Designing a minibinder for a bacterial DtxR family transcriptional regulator

Target sequence: MARRPFLGERRGEDRTLPAVRFRHRSVRQRMPLGLPFGCELLPCLLSQMPVLFPHAGIEGDPVSPIPVPERTREMTDYGQDEILELLWTLREDGKSTKPELLESSAEERTDGILEELVASGHAELSGEAIRLTSRGEERARGIIRRHRLAEVLLHNLFDLDNVQVESSACQFEHILSEPVVERVCAFLGHPPACPHGRPIPRGECCDLIRKEIQPLVSRLSDAALGEPVRIVFITPKSKRRLEKLSSLGIVPGSSVRLLQRNPSYVLQAGETTVAVDKDITDEIYVRQA

Starting binder sequence: NKNEGKINMTLEEVKDIIDDIYDEGRKQILILVAIYREMGSSEEEIKQVKFKVKVLMELIAEFTIEATNLSEDEKRELRERAEALSKELSKM

In silico complex, binder last:
Amino acid sequence: MARRPFLGERRGEDRTLPAVRFRHRSVRQRMPLGLPFGCELLPCLLSQMPVLFPHAGIEGDPVSPIPVPERTREMTDYGQDEILELLWTLREDGKSTKPELLESSAEERTDGILEELVASGHAELSGEAIRLTSRGEERARGIIRRHRLAEVLLHNLFDLDNVQVESSACQFEHILSEPVVERVCAFLGHPPACPHGRPIPRGECCDLIRKEIQPLVSRLSDAALGEPVRIVFITPKSKRRLEKLSSLGIVPGSSVRLLQRNPSYVLQAGETTVAVDKDITDEIYVRQA
Amino acid sequence: NKNEGKINMTLEEVKDIIDDIYDEGRKQILILVAIYREMGSSEEEIKQVKFKVKVLMELIAEFTIEATNLSEDEKRELRERAEALSKELSKM
Repeated sequence: MARRPFLGERRGEDRTLPAVRFRHRSVRQRMPLGLPFGCELLPCLLSQMPVLFPHAGIEGDPVSPIPVPERTREMTDYGQDEILELLWTLREDGKSTKPELLESSAEERTDGILEELVASGHAELSGEAIRLTSRGEERARGIIRRHRLAEVLLHNLFDLDNVQVESSACQFEHILSEPVVERVCAFLGHPPACPHGRPIPRGECCDLIRKEIQPLVSRLSDAALGEPVRIVFITPKSKRRLEKLSSLGIVPGSSVRLLQRNPSYVLQAGETTVAVDKDITDEIYVRQA
Repeated sequence: NKNEGKINMTLEEVKDIIDDIYDEGRKQILILVAIYREMGSSEEEIKQVKFKVKVLMELIAEFTIEATNLSEDEKRELRERAEALSKELSKM
């Protein structure tokens, strides 16, 4: 057994501008948090910025803001999940003390949430040192895995920078159950790292020899030759490419066949046969017809 | 062993999950459209963003349904529910 020492390390540059509570500084440029604190801030931003609520009374529209309800259980779960995620990420940066957690978190209830995690056996506090227990480690690992897979998913499907991806990923991770996460991971090709360069904890699906989960959707480039497949969606690199594919009848809902990969990729769409670069077939996602 | 990697839930519990997926889809459209408008994106680009969110929610819903141990008739009912919610999402 190797136990990680959580003993304090006042090393380095924890001390920066006191008014800024983003983890951004403790990670330098490698850990761009979105707006202050991930998941729970997106609902707050929606209520605070009329541009995020198109219906929010701009033209005398009295419509209640969509926003609502950081209700009961969701708020509590998000708070604990956020702190566990932060503890994990701080540990990746060699940080594991309560002052470091408090500096990195803008959640007002951080101290109280840490107490809850200690009381429930997810963390241990020894002096200033925080250590995740086995229960905390398992829970945090799952949260981090869901978050980082959501980042990859959103980054691959949308033209978002790392800050924008982080904000959306925090909200998105809460709808990914463990079996769904396994399928998302397979769909993405078992990515080893998120767009921020941090490792994605592996799951059972990541060992293909030991796992039989089949992706429901795969890239056209990986399709069996000659087998009809149905296009689910396309993530084109440019609008012009999307328009050209559409003119050939290569659109979501249509069927295609990959006829060959060498010397070039050849697709059959209806009666049309077209040669394309591999990059185009990597942007087309299909399922069995 | 055949049930490993499956969700063992009732039909009504999975309906709630499907509803939550599409509630998240509506939130994501609001967030992403706002971001893309701040970036100066065209209305056509914004339509593509909405479409991508719709397809993403449909994909997650299908992954969820396939992960259950429910009967094929129950899965068909869930797919019909997801389709109805997806059509409502498209109206945004």

All structures and binding changes described here are computed predictions, unconfirmed by experiment.

1. Together, the binder edits E24N, Q28M and L56Y are predicted to compromise affinity. In the starting design, our parent, E24 rests against target Q171 and I175, Q28 hydrogen-bonds to target S168, and L56 sits among target L153, L157 and F172. A bulkier, more polar tyrosine may fit that hydrophobic patch poorly, but the candidate cannot be placed reliably and the edits cannot be judged separately. The parent stays.

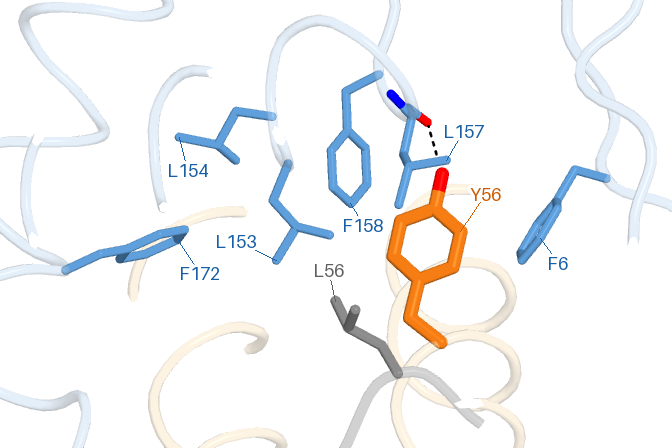
Binder edit L56Y, with the old side chain gray, the new one orange, and target residues including L153, L157 and F172 blue. Throughout, dashed lines are the polar contacts of just the one model drawn; the text counts only contacts that most of the models share.

2. Next is F63I, predicted to bind more loosely than the parent. On the binder's second helix, F63 lies against target R183, V184, F187 and L216. The shorter, branched isoleucine may be a poor substitute for a flat ring here, though no dependable model of the complex shows why. The edit is dropped.

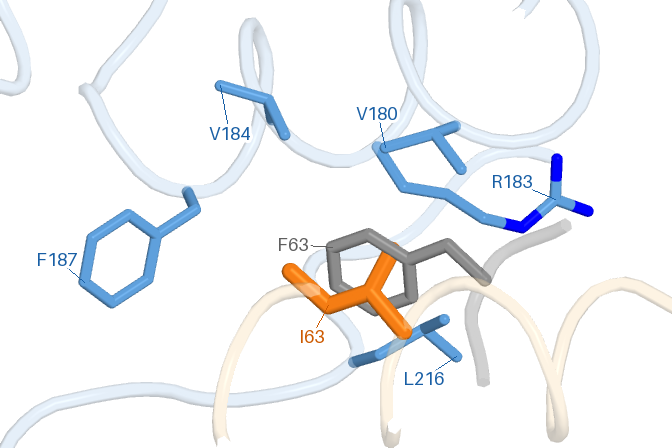
Binder edit F63I beside target R183, V184, F187 and L216.

3. With M39R installed, the design is expected to be a far superior binder. On the first helix, M39 only grazes target Q164, whereas R39 hydrogen-bonds to both Q164 and the backbone of target D159. Arginine's long reach and hydrogen-bond donors appear to suit this polar spot, even though the binder shifts and its Y36 loses contact with target L160. This candidate becomes the parent.

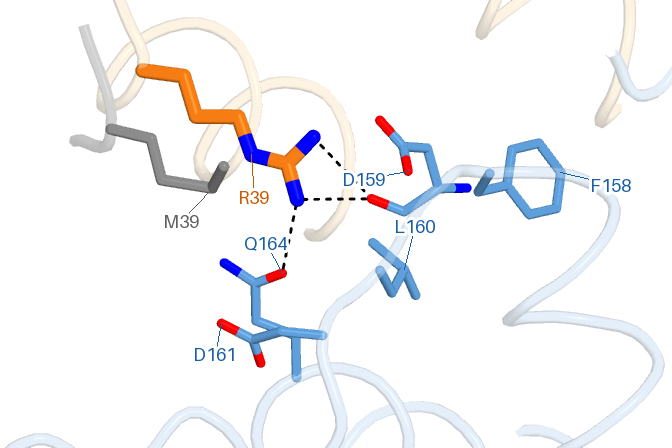
Binder edit M39R beside target D159, L160 and Q164.

4. The F51Y candidate's affinity is estimated to be close to the parent's. On the second helix, F51 just brushes target P252, and Y51 brushes target F233 and P252. Such light contact probably gives the added hydroxyl little to gain or disturb. The parent keeps F51.

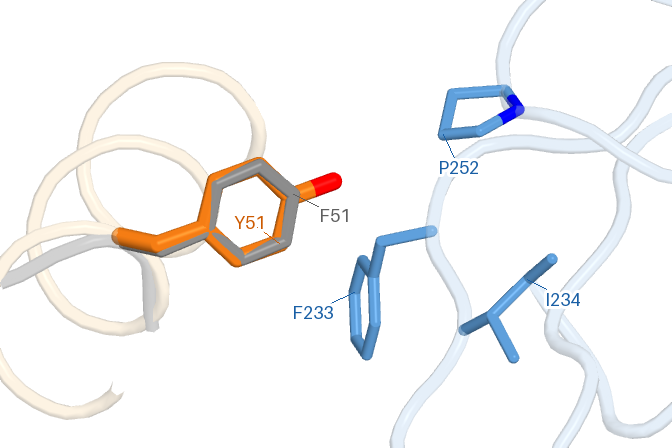
Binder edit F51Y near target F233, I234 and P252, with the old binder overlaid on the new pose.

5. For I60V, the prediction is that binding holds. I60, on the second helix, touches target F172, L176 and V180, while the smaller valine reaches only V180. The position seems to tolerate losing one carbon when the side chain stays hydrophobic. The parent is unchanged.

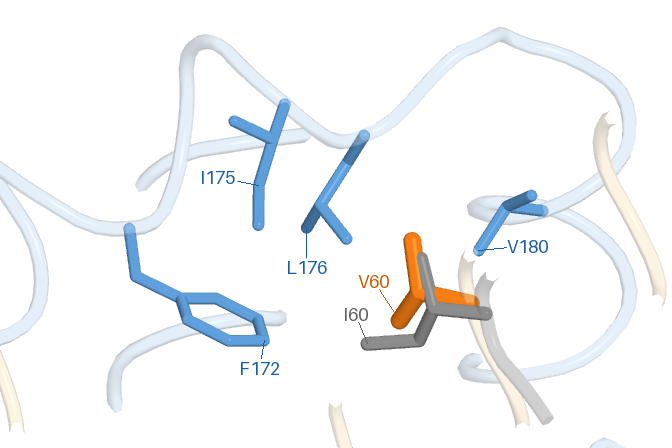
Binder edit I60V beside target F172, I175, L176 and V180.

6. Against the parent, L32S loses heavily on predicted affinity. L32, on the first helix, nestles against target F158 and L160, but serine makes no lasting contact. As the binder shifts, its Y36 and R39 lose their hydrogen bonds to the target backbone, and its V49 leaves target F158. New contacts with target L154 and R183 do not compensate. Leucine probably both covers a hydrophobic patch and holds its neighbours in position, and the parent keeps it.

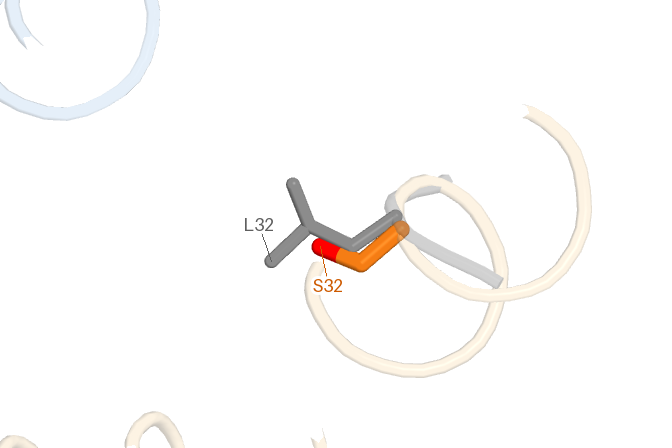
Binder edit L32S, with the old binder overlaid on the new pose.

7. The E66Q edit is predicted to leave affinity about the same. Glutamate and glutamine alike only skim target R183 from the second helix, which suggests that the negative charge contributes little. Binder K52 picks up a contact with target F233, but the edit is not carried forward.

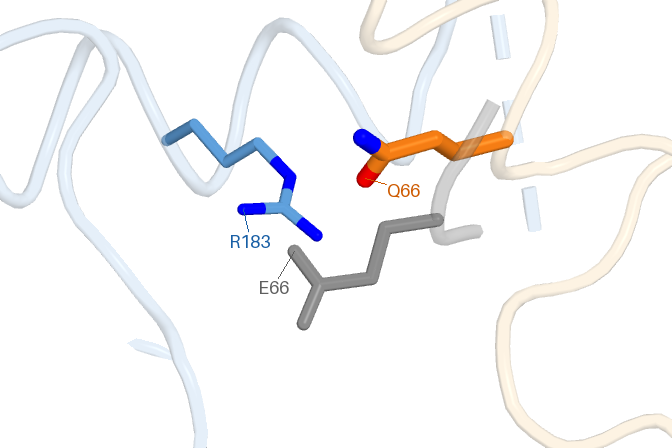
Binder edit E66Q beside target R183.

8. Consider I7L, modelled as tighter than the parent. In the loop before the first helix, I7 touches target P179, and leucine reaches target S177 as well. The binder also shifts: its D16 meets target R73, its D20 forms a salt bridge with that arginine, and its I31 meets target S168. The gain may owe as much to this repositioning as to leucine's own shape. This candidate becomes the parent.

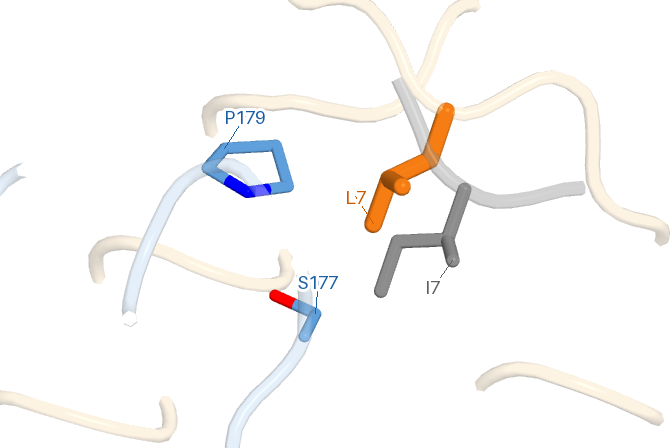
Binder edit I7L beside target S177 and P179.

9. With L7A, L32S and K52N installed, the design is expected to be a far inferior binder. A7 gives up target S177 and P179, and S32 retains only a faint touch on target L160. On the second helix, K52 hydrogen-bonds to the backbone of target L157 and lies along target F158, F233 and T235; the shorter asparagine keeps only F158. Binder D16 and D20 also lose target R73. Given candidate 6, L32S could explain much of the loss, and the cost of the other edits is unknown. None is kept.

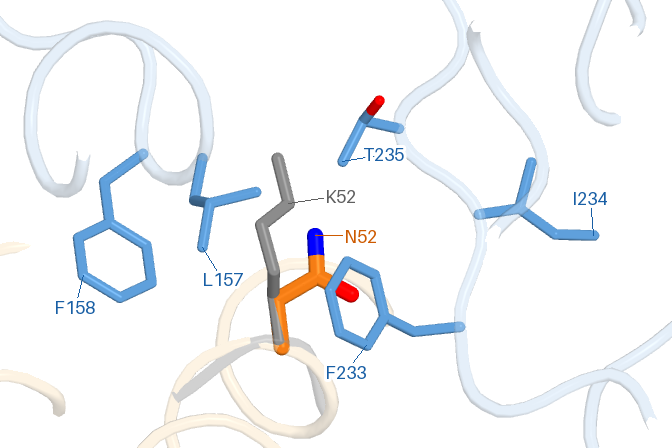
Binder edit K52N near target L157, F158, F233 and T235, with the old binder overlaid on the new pose.

10. The T64D candidate's computed affinity is similar to the parent's. T64, on the second helix, scarcely reaches target S177 and V180, whereas aspartate hydrogen-bonds to S177. Binder E58 gains a salt bridge with target R287, but binder I31, F51 and I60 each give up some packing. These changes plausibly cancel, and the parent stays.

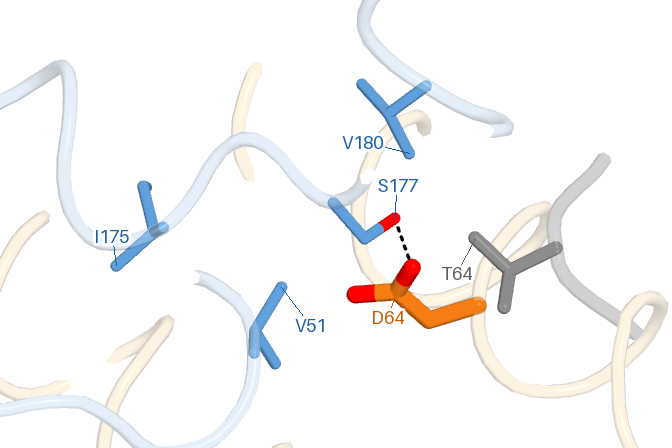
Binder edit T64D beside target I175, S177 and V180.

11. For D20M, V55W and E88L together, the prediction is that binding worsens. On the first helix, M20 trades aspartate's salt bridge with target R73 for packing against target H174 and I175. On the second, W55 keeps valine's partners, target V232 and F233, and adds target F187 and V217. Position 88, on the third helix, has no persistent target contact either way. The lost charge pair may outweigh the added packing, but no edit is isolated. All are dropped.

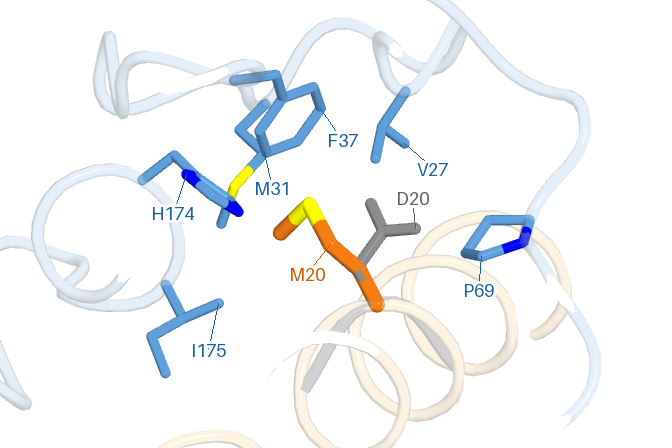
Binder edit D20M near target residues including H174 and I175, with the old binder overlaid on the new pose.

12. Against the parent, L32A loses by a wide margin on predicted affinity. Alanine does not maintain leucine's contacts with target F158 and L160, and the binder adopts a different pose. Since nonpolar alanine and polar serine both fare badly, the likely problem is the loss of hydrophobic bulk. L32 stays.

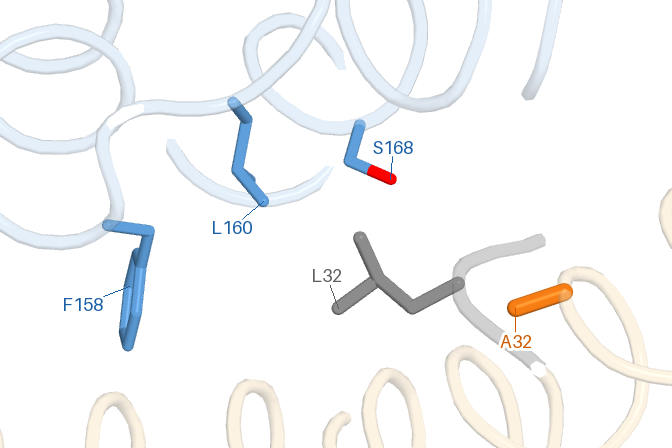
Binder edit L32A with target F158, L160 and S168.

13. The combination of L7I, K27R and A67F is predicted to boost affinity. I7 keeps target P179 but loses target S177. On the first helix, K27 only grazes target Q171, whereas R27 lies against it and hydrogen-bonds to the backbone of target S167 and S168. On the second helix, F67 keeps alanine's contact with target P179 and extends to target R183, while binder F63 gains target Q214. Either the hydrogen bonds or the ring's larger surface could be helping. This candidate becomes the parent, with all three edits.

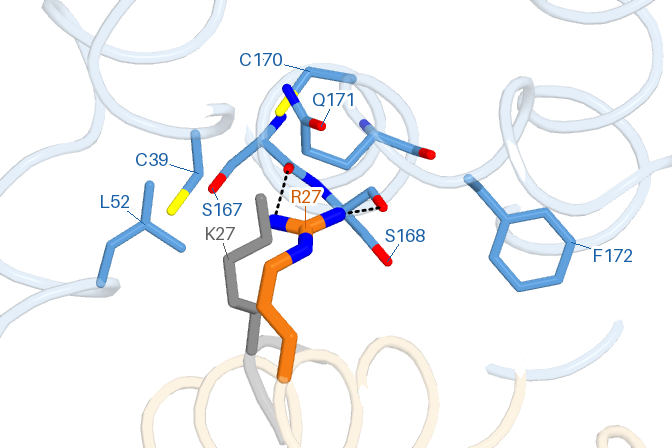
Binder edit K27R beside target S167, S168 and Q171.

14. Now take F63N, probably indistinguishable from the parent in predicted binding. The ring's packing against target R183, Q214 and L216 gives way to a hydrogen bond with R183, and binder E58 gains a salt bridge with target R287. These polar contacts may replace the lost packing in a way isoleucine cannot, although candidate 2 has a different parent, so the comparison is imperfect. F63 is retained.

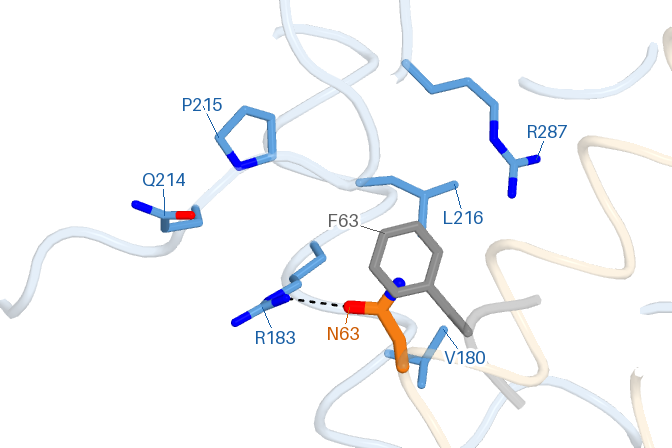
Binder edit F63N beside target R183, Q214, L216 and R287.

15. With L56P installed, the design is expected to bind far more weakly. L56 fits against target L153, L157 and F172, and the proline candidate has no trustworthy placement. Proline lacks both leucine's reach and a backbone NH, so it probably uncovers the patch and distorts the second helix. The parent stays.

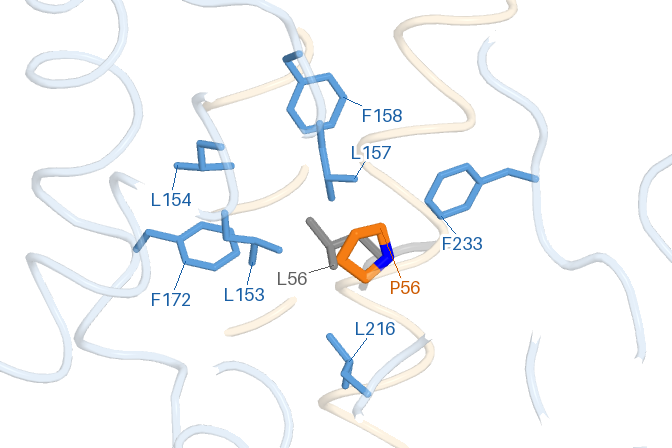
Binder edit L56P near target L153, L157 and F172, with the candidate overlaid on the parent's pose.

16. The R27K candidate's affinity is estimated to be near the parent's. Lysine gives up arginine's hydrogen bonds to target S167 and S168 and merely brushes target M49, while binder D16 gains a salt bridge with target R73. Either that bridge compensates or the hydrogen bonds add little. This hints that A67F matters in candidate 13, but it is never tested alone. The parent keeps R27.

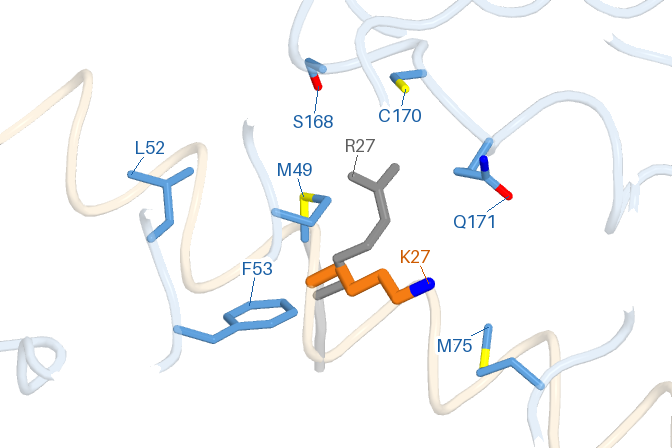
Binder edit R27K beside target M49, S168 and Q171.

The best design overall is candidate 13, which is predicted to bind far better than the start and has a confidently modelled interface. It carries K27R, M39R and A67F, with position 7 back at isoleucine.

Final binder sequence: NKNEGKINMTLEEVKDIIDDIYDEGRRQILILVAIYRERGSSEEEIKQVKFKVKVLMELIAEFTIEFTNLSEDEKRELRERAEALSKELSKM

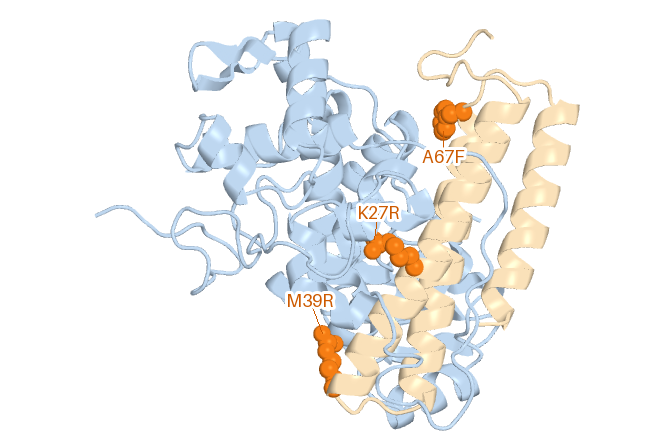
The final complex, with the target pale blue, the binder pale orange, and side chains that differ from the start as orange spheres.

The predictions favor a binder whose first two helices present hydrophobic side chains, edged by polar contacts. The clearest preferences are leucine at binder position 32, covering target F158 and L160, and arginine at 39, hydrogen-bonding to target Q164 and the D159 backbone. Leucine at 56, against target L153, L157 and F172, is also worth keeping. Evidence from combined edits gives weaker support to aspartate at 20 opposite target R73, lysine at 52 and phenylalanine at 67. Position 7 suits a branched hydrophobic residue against target P179, with leucine ahead of isoleucine in the only isolated comparison.

Binder positions 27, 51, 60 and 66 accept conservative edits with little predicted change, and 64 accepts aspartate. Position 63 takes phenylalanine or, in the final background, asparagine. The predictions argue most strongly against small side chains at 32 and proline at 56, and also against isoleucine at 63 in the starting design.